The target is the transposase Tnp1/En/Spm-like domain-containing protein of Coptis chinensis.

Target sequence: MSQGRMPMADVESPRVLVTLPVVNEYIGKECDLHGGWPLRVVARGIVQDIDPNTEFGNRRLEEGNFKVHVNVVYDGVFVLPLPHDDWRSKLGEVAQGSVIWPKELLML

Starting nanobody, numbered sequentially along the chain: QVQLQESGGGLVQPGGSLRLSCAASGSIASIYAMGWYRQPPGKQREWVATIFFLGIILYADSVKGRFAISRDNAKNTVYLQMNDLKPEDTAVYYCNAKADTSASWGQGTQVTVSS

In silico complex, binder last:
Amino acid sequence: MSQGRMPMADVESPRVLVTLPVVNEYIGKECDLHGGWPLRVVARGIVQDIDPNTEFGNRRLEEGNFKVHVNVVYDGVFVLPLPHDDWRSKLGEVAQGSVIWPKELLML
Amino acid sequence: QVQLQESGGGLVQPGGSLRLSCAASGSIASIYAMGWYRQPPGKQREWVATIFFLGIILYADSVKGRFAISRDNAKNTVYLQMNDLKPEDTAVYYCNAKADTSASWGQGTQVTVSS
């Protein structure tokens, strides 16, 4: 396997039209939430907010993190990387709610 | 169970530096991230920095450019280099380790930035 090259199953991506609105390219998009060791998909959701100054729970999002509404939980006992309160620390506890997730661990 | 041993806190003047250490031991194989939180006097605990064992590093905006988190895999130890310290950085600093199904906390180390 060549160094630094991801396996390319299919490059599938839908073709992106340059005429899409320029206000924000992330909000409303479905995403896979990756985490863990080894890295895997632990949930699916929809990007809800990207503003680093947005407050959620007892913190702000901060740069590099998105607020994501969680639609599907694959691993309910998975410990959240960036918990937003002191009560809910696992994905199953936030199902049908929102989490803060590192942008680099979202697959859109 | 994961045990975390913090060290490196102390009293420092504004503009000074400290380096915190957090050594992890026990059932460490499934740790995917380690990081630092802090609790200023009379305030809620707040996130400071996280290093994911994949190599991703995240900082709270208030410490970006001043603090650097790093990891020594051979020693299972995470460091927080704190430079240009300010009185508002005064807090108890807690190490945190996140495994897939559990999280562990250290007992905390006091950092005081005062003239």

All structures and effects on binding are computational predictions, not measurements.

Mutating the nanobody's tyrosine 32 to leucine and serine 102 to threonine is predicted to be very damaging relative to the starting design, our initial reference. Tyr32, in CDR1, rests against target Gly36, Trp37, Phe78 and Pro81 and hydrogen-bonds to the Val79 backbone, whereas Ser102 only grazes Val79. Losing the tyrosine is the likelier cause, but the variant cannot be placed reliably.

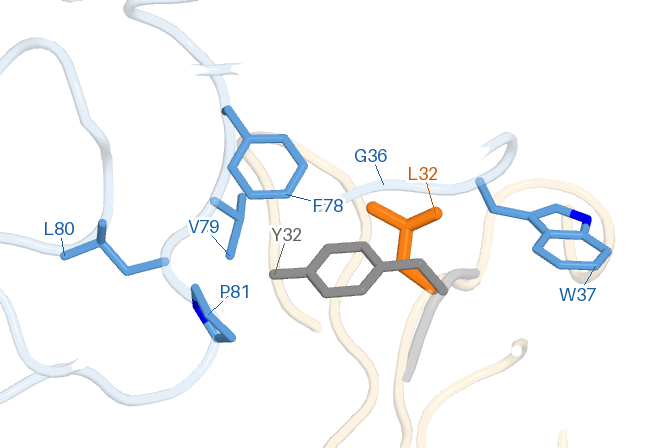
Tyrosine 32 to leucine, overlaid on the reference pose, with the old side chain gray, the new one orange and target residues, including Trp37 and Phe78, blue. These views use one predicted model apiece and draw its polar contacts as dashes; the discussion ignores those that don't recur across predictions.

Leucine 54 to isoleucine, in CDR2, outperforms the reference in silico and is carried forward. Both isomers touch target Trp37 and Leu39, but the neighboring binder Phe53 now reaches Trp37 too, perhaps because branching nearer the backbone adjusts the loop's fit. The gain comes even though binder Asp100 loses its contacts with Trp37 and Phe78.

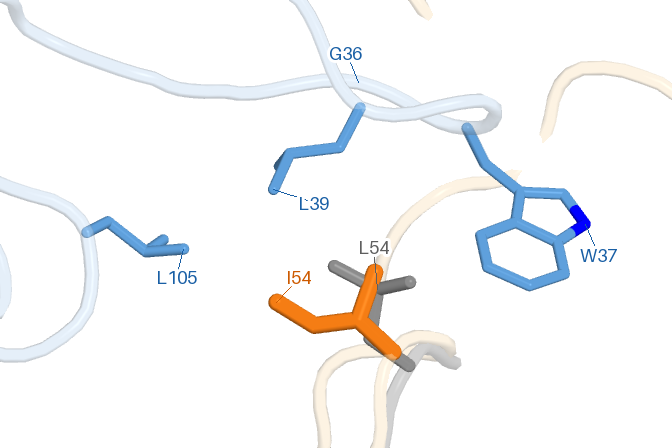
Leucine 54 to isoleucine, beside target Trp37 and Leu39.

The variant combining tyrosine 32 to threonine with phenylalanine 53 to alanine underperforms badly in silico. Ala53 still meets target Trp37, but Thr32 keeps only Gly36 and Trp37, giving up Phe78, Pro81 and the Val79 hydrogen bond. Threonine seems too short to bridge the two target loops.

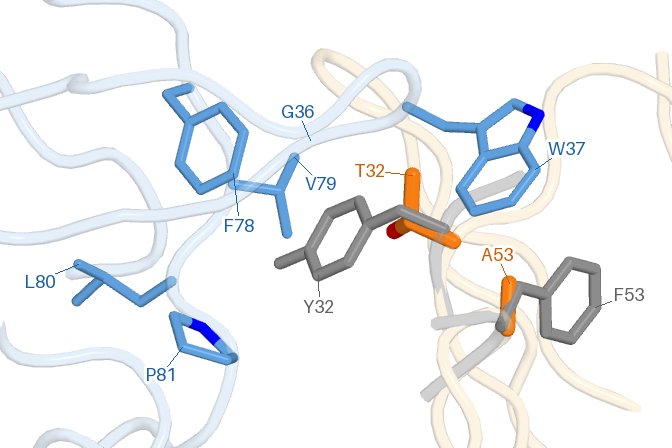
Tyrosine 32 to threonine and phenylalanine 53 to alanine, with target Trp37, Phe78 and Pro81.

Changing tyrosine 32 to aspartate and isoleucine 54 to threonine is predicted to do severe damage. Asp32 hydrogen-bonds to the target's Gly36 backbone but no longer reaches Phe78, Val79 or Pro81, while Thr54 only brushes Trp37 and Leu39. Both mutations put small polar groups against a hydrophobic patch, so either could be responsible.

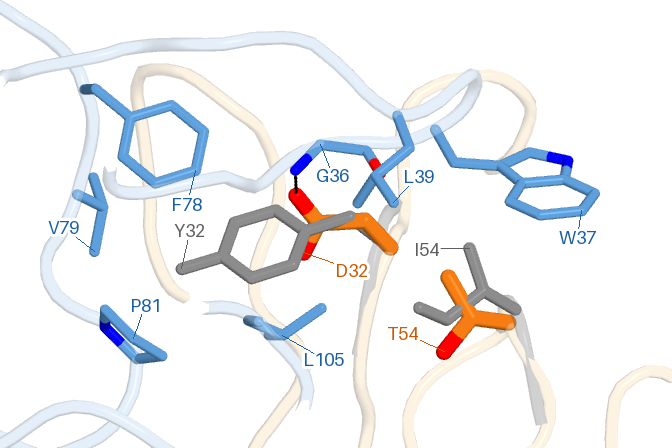
Tyrosine 32 to aspartate and isoleucine 54 to threonine, near target Gly36, Trp37 and Leu39.

In CDR3, lysine 98 to arginine with threonine 101 to serine is predicted to be tolerated, with no real gain, so the reference stands. Arg98 lies along target Val79, Leu80, Pro81 and Pro83 as lysine does, adding a hydrogen bond to the Leu80 backbone. Ser101 preserves the contact with target Val77 and the main-chain bond to Lys90.

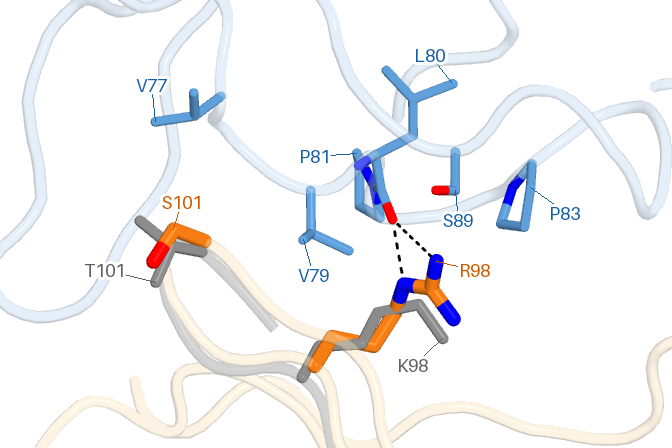
Lysine 98 to arginine and threonine 101 to serine, along target Val77, Leu80 and Pro81.

Phenylalanine 52 to valine, paired with leucine 58 to asparagine, underperforms by a wide margin in silico. In the reference, Phe52 covers target Pro81, Pro102 and Leu105, and Leu58 also leans on Pro102. No dependable pose emerges for the variant, but a smaller side chain and a polar one would presumably cover this nonpolar surface poorly.

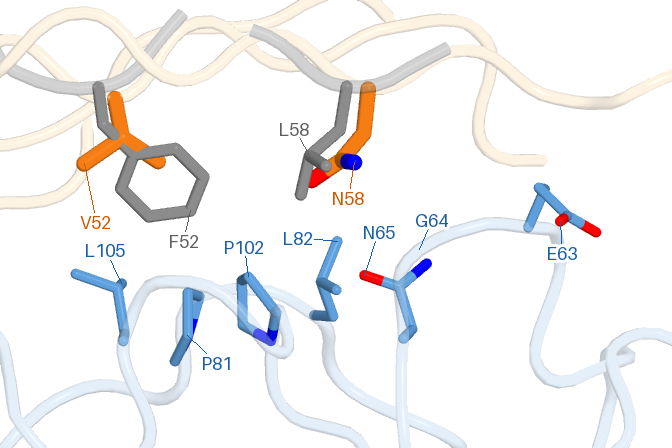
Phenylalanine 52 to valine and leucine 58 to asparagine, with target Pro81, Pro102 and Leu105.

Together, threonine 50 to leucine and alanine 99 to valine are predicted to be advantageous, and this variant becomes the reference. Thr50 has no lasting contact, whereas Leu50 reaches target Pro81 and Leu82. Val99, like alanine, hardly meets target Val79, and binder Asp100 recovers its Trp37 and Phe78 contacts. Leucine's added hydrophobic contact is a plausible explanation, though the two mutations are not separated.

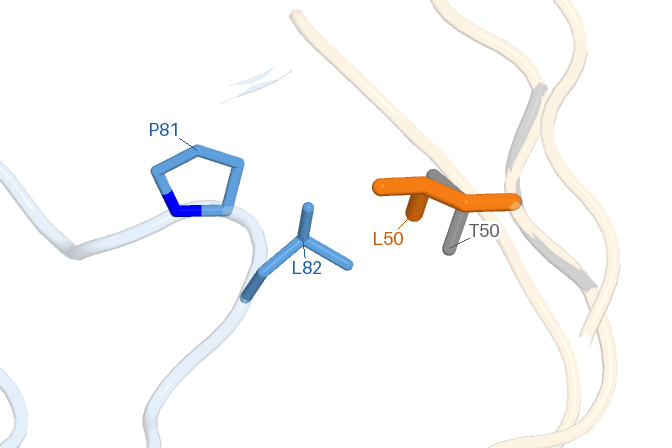
Threonine 50 to leucine, facing target Pro81 and Leu82.

With leucine 58 to serine and tyrosine 59 to valine, the design strongly underperforms in silico. Ser58 leaves target Pro102 and merely skims Asn65, Val59 loses tyrosine's faint touch on target Glu62, and binder Asp100 drops its bond to Trp37. Uncovering the proline may account for part of the loss.

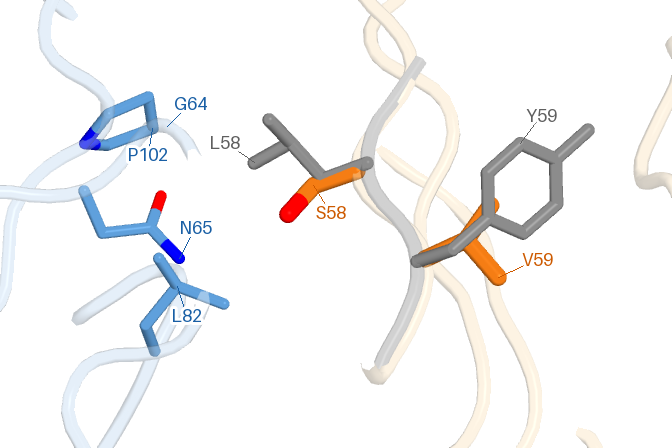
Leucine 58 to serine and tyrosine 59 to valine, near target Asn65 and Pro102.

Leucine 58 to arginine alone is predicted to be damaging. Arginine trades target Pro102 for hydrogen bonds to Asn65 and the Gly64 backbone, plus a salt bridge to Glu104. Meanwhile, binder Asp61 loosens its hold on target Glu62 and Glu63, and Asp100 loses its Trp37 bond. The new polar links, which must compete with water, apparently do not repay these losses.

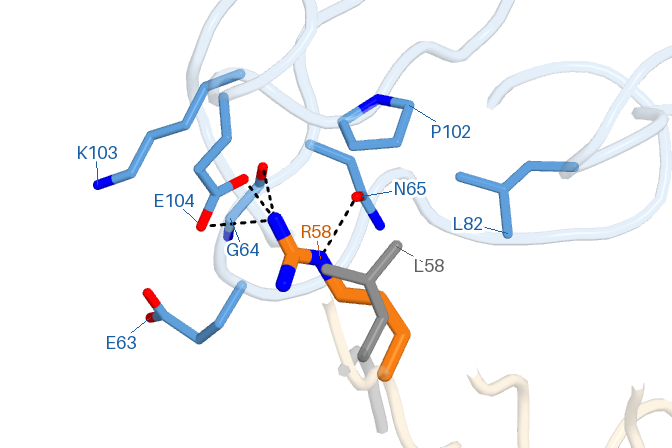
Leucine 58 to arginine, among target Gly64, Asn65, Pro102 and Glu104.

A variant carrying tyrosine 32 to histidine and aspartate 100 to glutamate underperforms severely in silico. The reference's Asp100 forms a salt bridge with target Arg40, touches Phe78 and hydrogen-bonds to the Trp37 and Val79 backbones. A longer acid might disturb that arrangement, and histidine lacks tyrosine's reach, but there is no trustworthy pose to check.

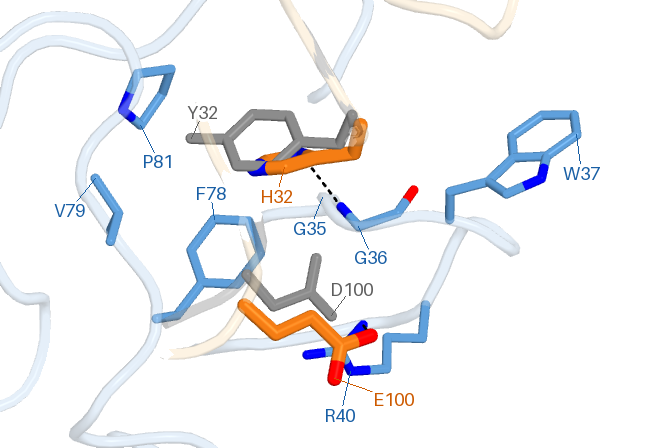
Tyrosine 32 to histidine and aspartate 100 to glutamate, with target Trp37, Arg40 and Phe78.

For lysine 98 to arginine with aspartate 100 to glutamate, the prediction is again heavy damage. The binding geometry is uncertain, so the new contacts cannot be read. Since Arg98 is tolerated alongside Ser101, suspicion falls on glutamate, whose extra methylene may not fit between target Trp37 and Phe78.

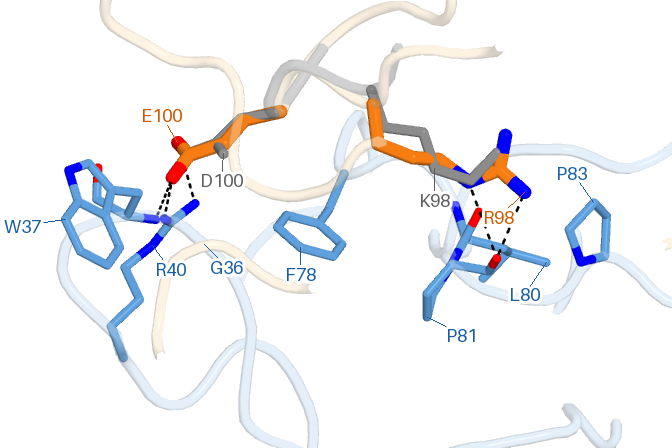
Lysine 98 to arginine and aspartate 100 to glutamate, near target Trp37, Arg40 and Pro81.

Isoleucine 54 to valine plus leucine 58 to phenylalanine greatly underperforms in silico. Valine offers less surface to target Trp37 and Leu39, and phenylalanine may be too bulky beside Pro102. Without a reliable pose both ideas are tentative, but staying hydrophobic is evidently not enough.

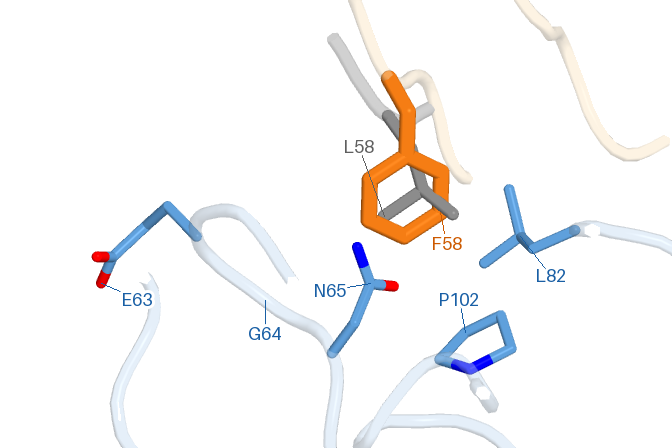
Leucine 58 to phenylalanine, beside target Asn65, Leu82 and Pro102.

Mutating valine 99 to alanine and aspartate 100 to asparagine is predicted to be advantageous, and both mutations enter the reference. Ala99 remains marginal to the interface. Asn100 keeps the hydrogen bonds to the target's Trp37 and Val79 backbones but loses Arg40 and Phe78, while binder Lys98 leaves target Leu80. These contacts do not explain the gain.

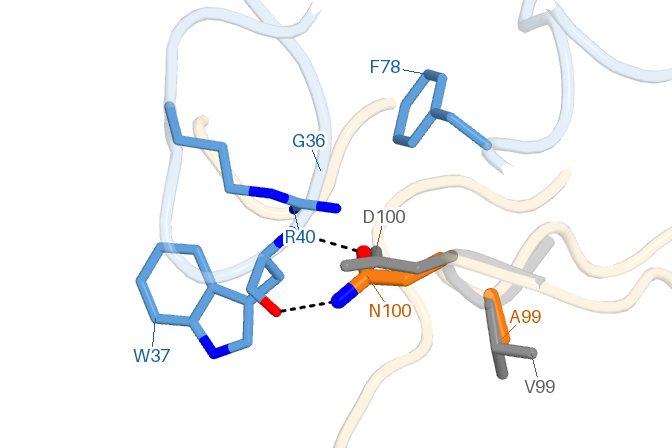
Valine 99 to alanine and aspartate 100 to asparagine, with target Trp37, Arg40 and Phe78.

Phenylalanine 52 to tyrosine is predicted to be highly damaging. The ring still covers target Pro81, Pro102 and Leu105, although binder Asp61 loses its packing against Glu62 and its bond to the Glu63 backbone. The added hydroxyl may be costly to bury among nonpolar side chains, or may nudge the binder out of position.

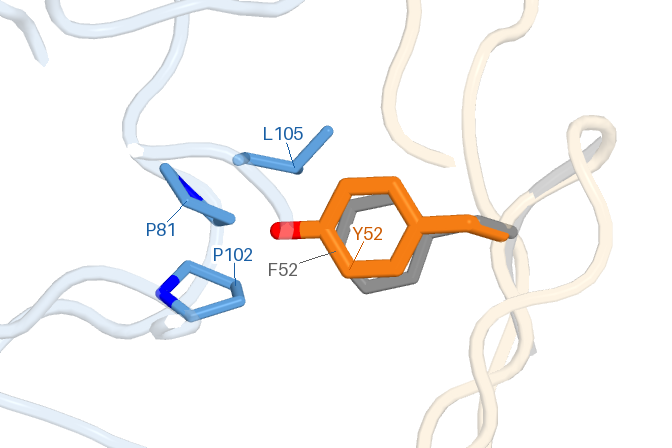
Phenylalanine 52 to tyrosine, against target Pro81, Pro102 and Leu105.

Combining isoleucine 54 to leucine with serine 102 to glycine gives a variant that underperforms sharply in silico. Leu54 holds target Leu39 but loses Trp37, consistent with the earlier preference for isoleucine. Gly102 still only grazes target Val79, yet the adjacent Thr101 loses its bond to target Lys90, so a more flexible CDR3 may contribute.

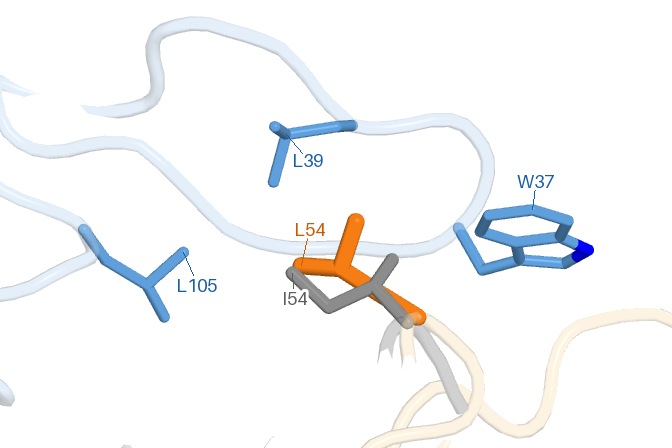
Isoleucine 54 to leucine, near target Trp37 and Leu39.

Leucine 50 to threonine and isoleucine 54 to proline are jointly predicted to be very damaging. Thr50 gives up target Pro81, and Pro54 loses both Trp37 and Leu39. Binder Lys98 picks up target Leu80 and Pro83, but that seems insufficient to replace the hydrophobic contacts lost from CDR2.

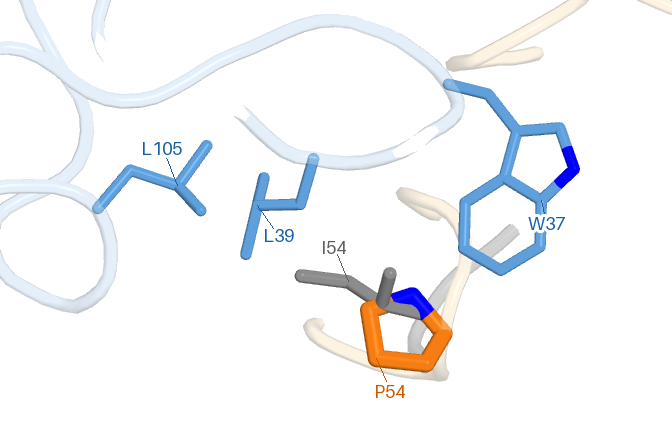
Isoleucine 54 to proline, with target Trp37 and Leu39.

On its own, asparagine 100 to aspartate underperforms the reference in silico. The salt bridge to target Arg40 returns, but the hydrogen bond to the Trp37 backbone goes. This isolates a preference for asparagine in this background, possibly because a neutral amide sheds water more easily than a carboxylate.

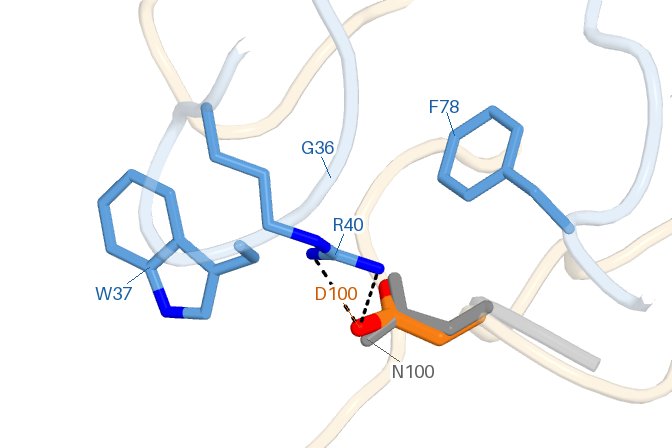
Asparagine 100 to aspartate, with the reference overlaid on the variant's pose, near target Trp37 and Arg40.

The best design therefore carries threonine 50 to leucine, leucine 54 to isoleucine and aspartate 100 to asparagine, with position 99 back at its original alanine. It far outperforms the starting nanobody in silico, and its interface is modelled with confidence.

Final sequence: QVQLQESGGGLVQPGGSLRLSCAASGSIASIYAMGWYRQPPGKQREWVALIFFIGIILYADSVKGRFAISRDNAKNTVYLQMNDLKPEDTAVYYCNAKANTSASWGQGTQVTVSS

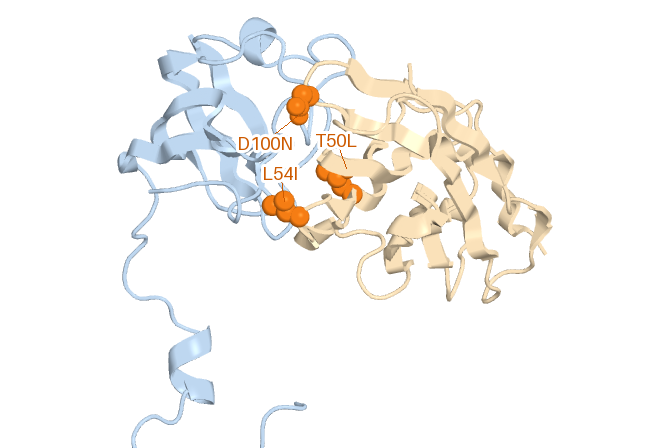
The whole complex, with the target pale blue, the binder pale orange and the mutated Leu50, Ile54 and Asn100 as orange spheres.

Against this target, the predictions favor closely fitted hydrophobic side chains supported by hydrogen bonds to the target backbone. Binder position 32 appears to need tyrosine's reach between the target's Trp37 and Phe78 loops, although it is never mutated alone. In CDR2, they favor Leu50 and Phe52 on target Pro81, Phe53 and Ile54 on Trp37, and Leu58 on Pro102. In CDR3, they favor a short neutral amide at 100, while Arg98 with Ser101 is acceptable. Binder Arg45, Trp47, Ile56 and Asp61 also contribute contacts, but their alternatives are untested.

The predictions argue against shrinking the hydrophobic side chains or making them polar, adding a hydroxyl at 52 and, probably, lengthening residue 100. A new salt bridge is not sufficient reason to mutate: at both 58 and 100, the variant that gains one underperforms in silico.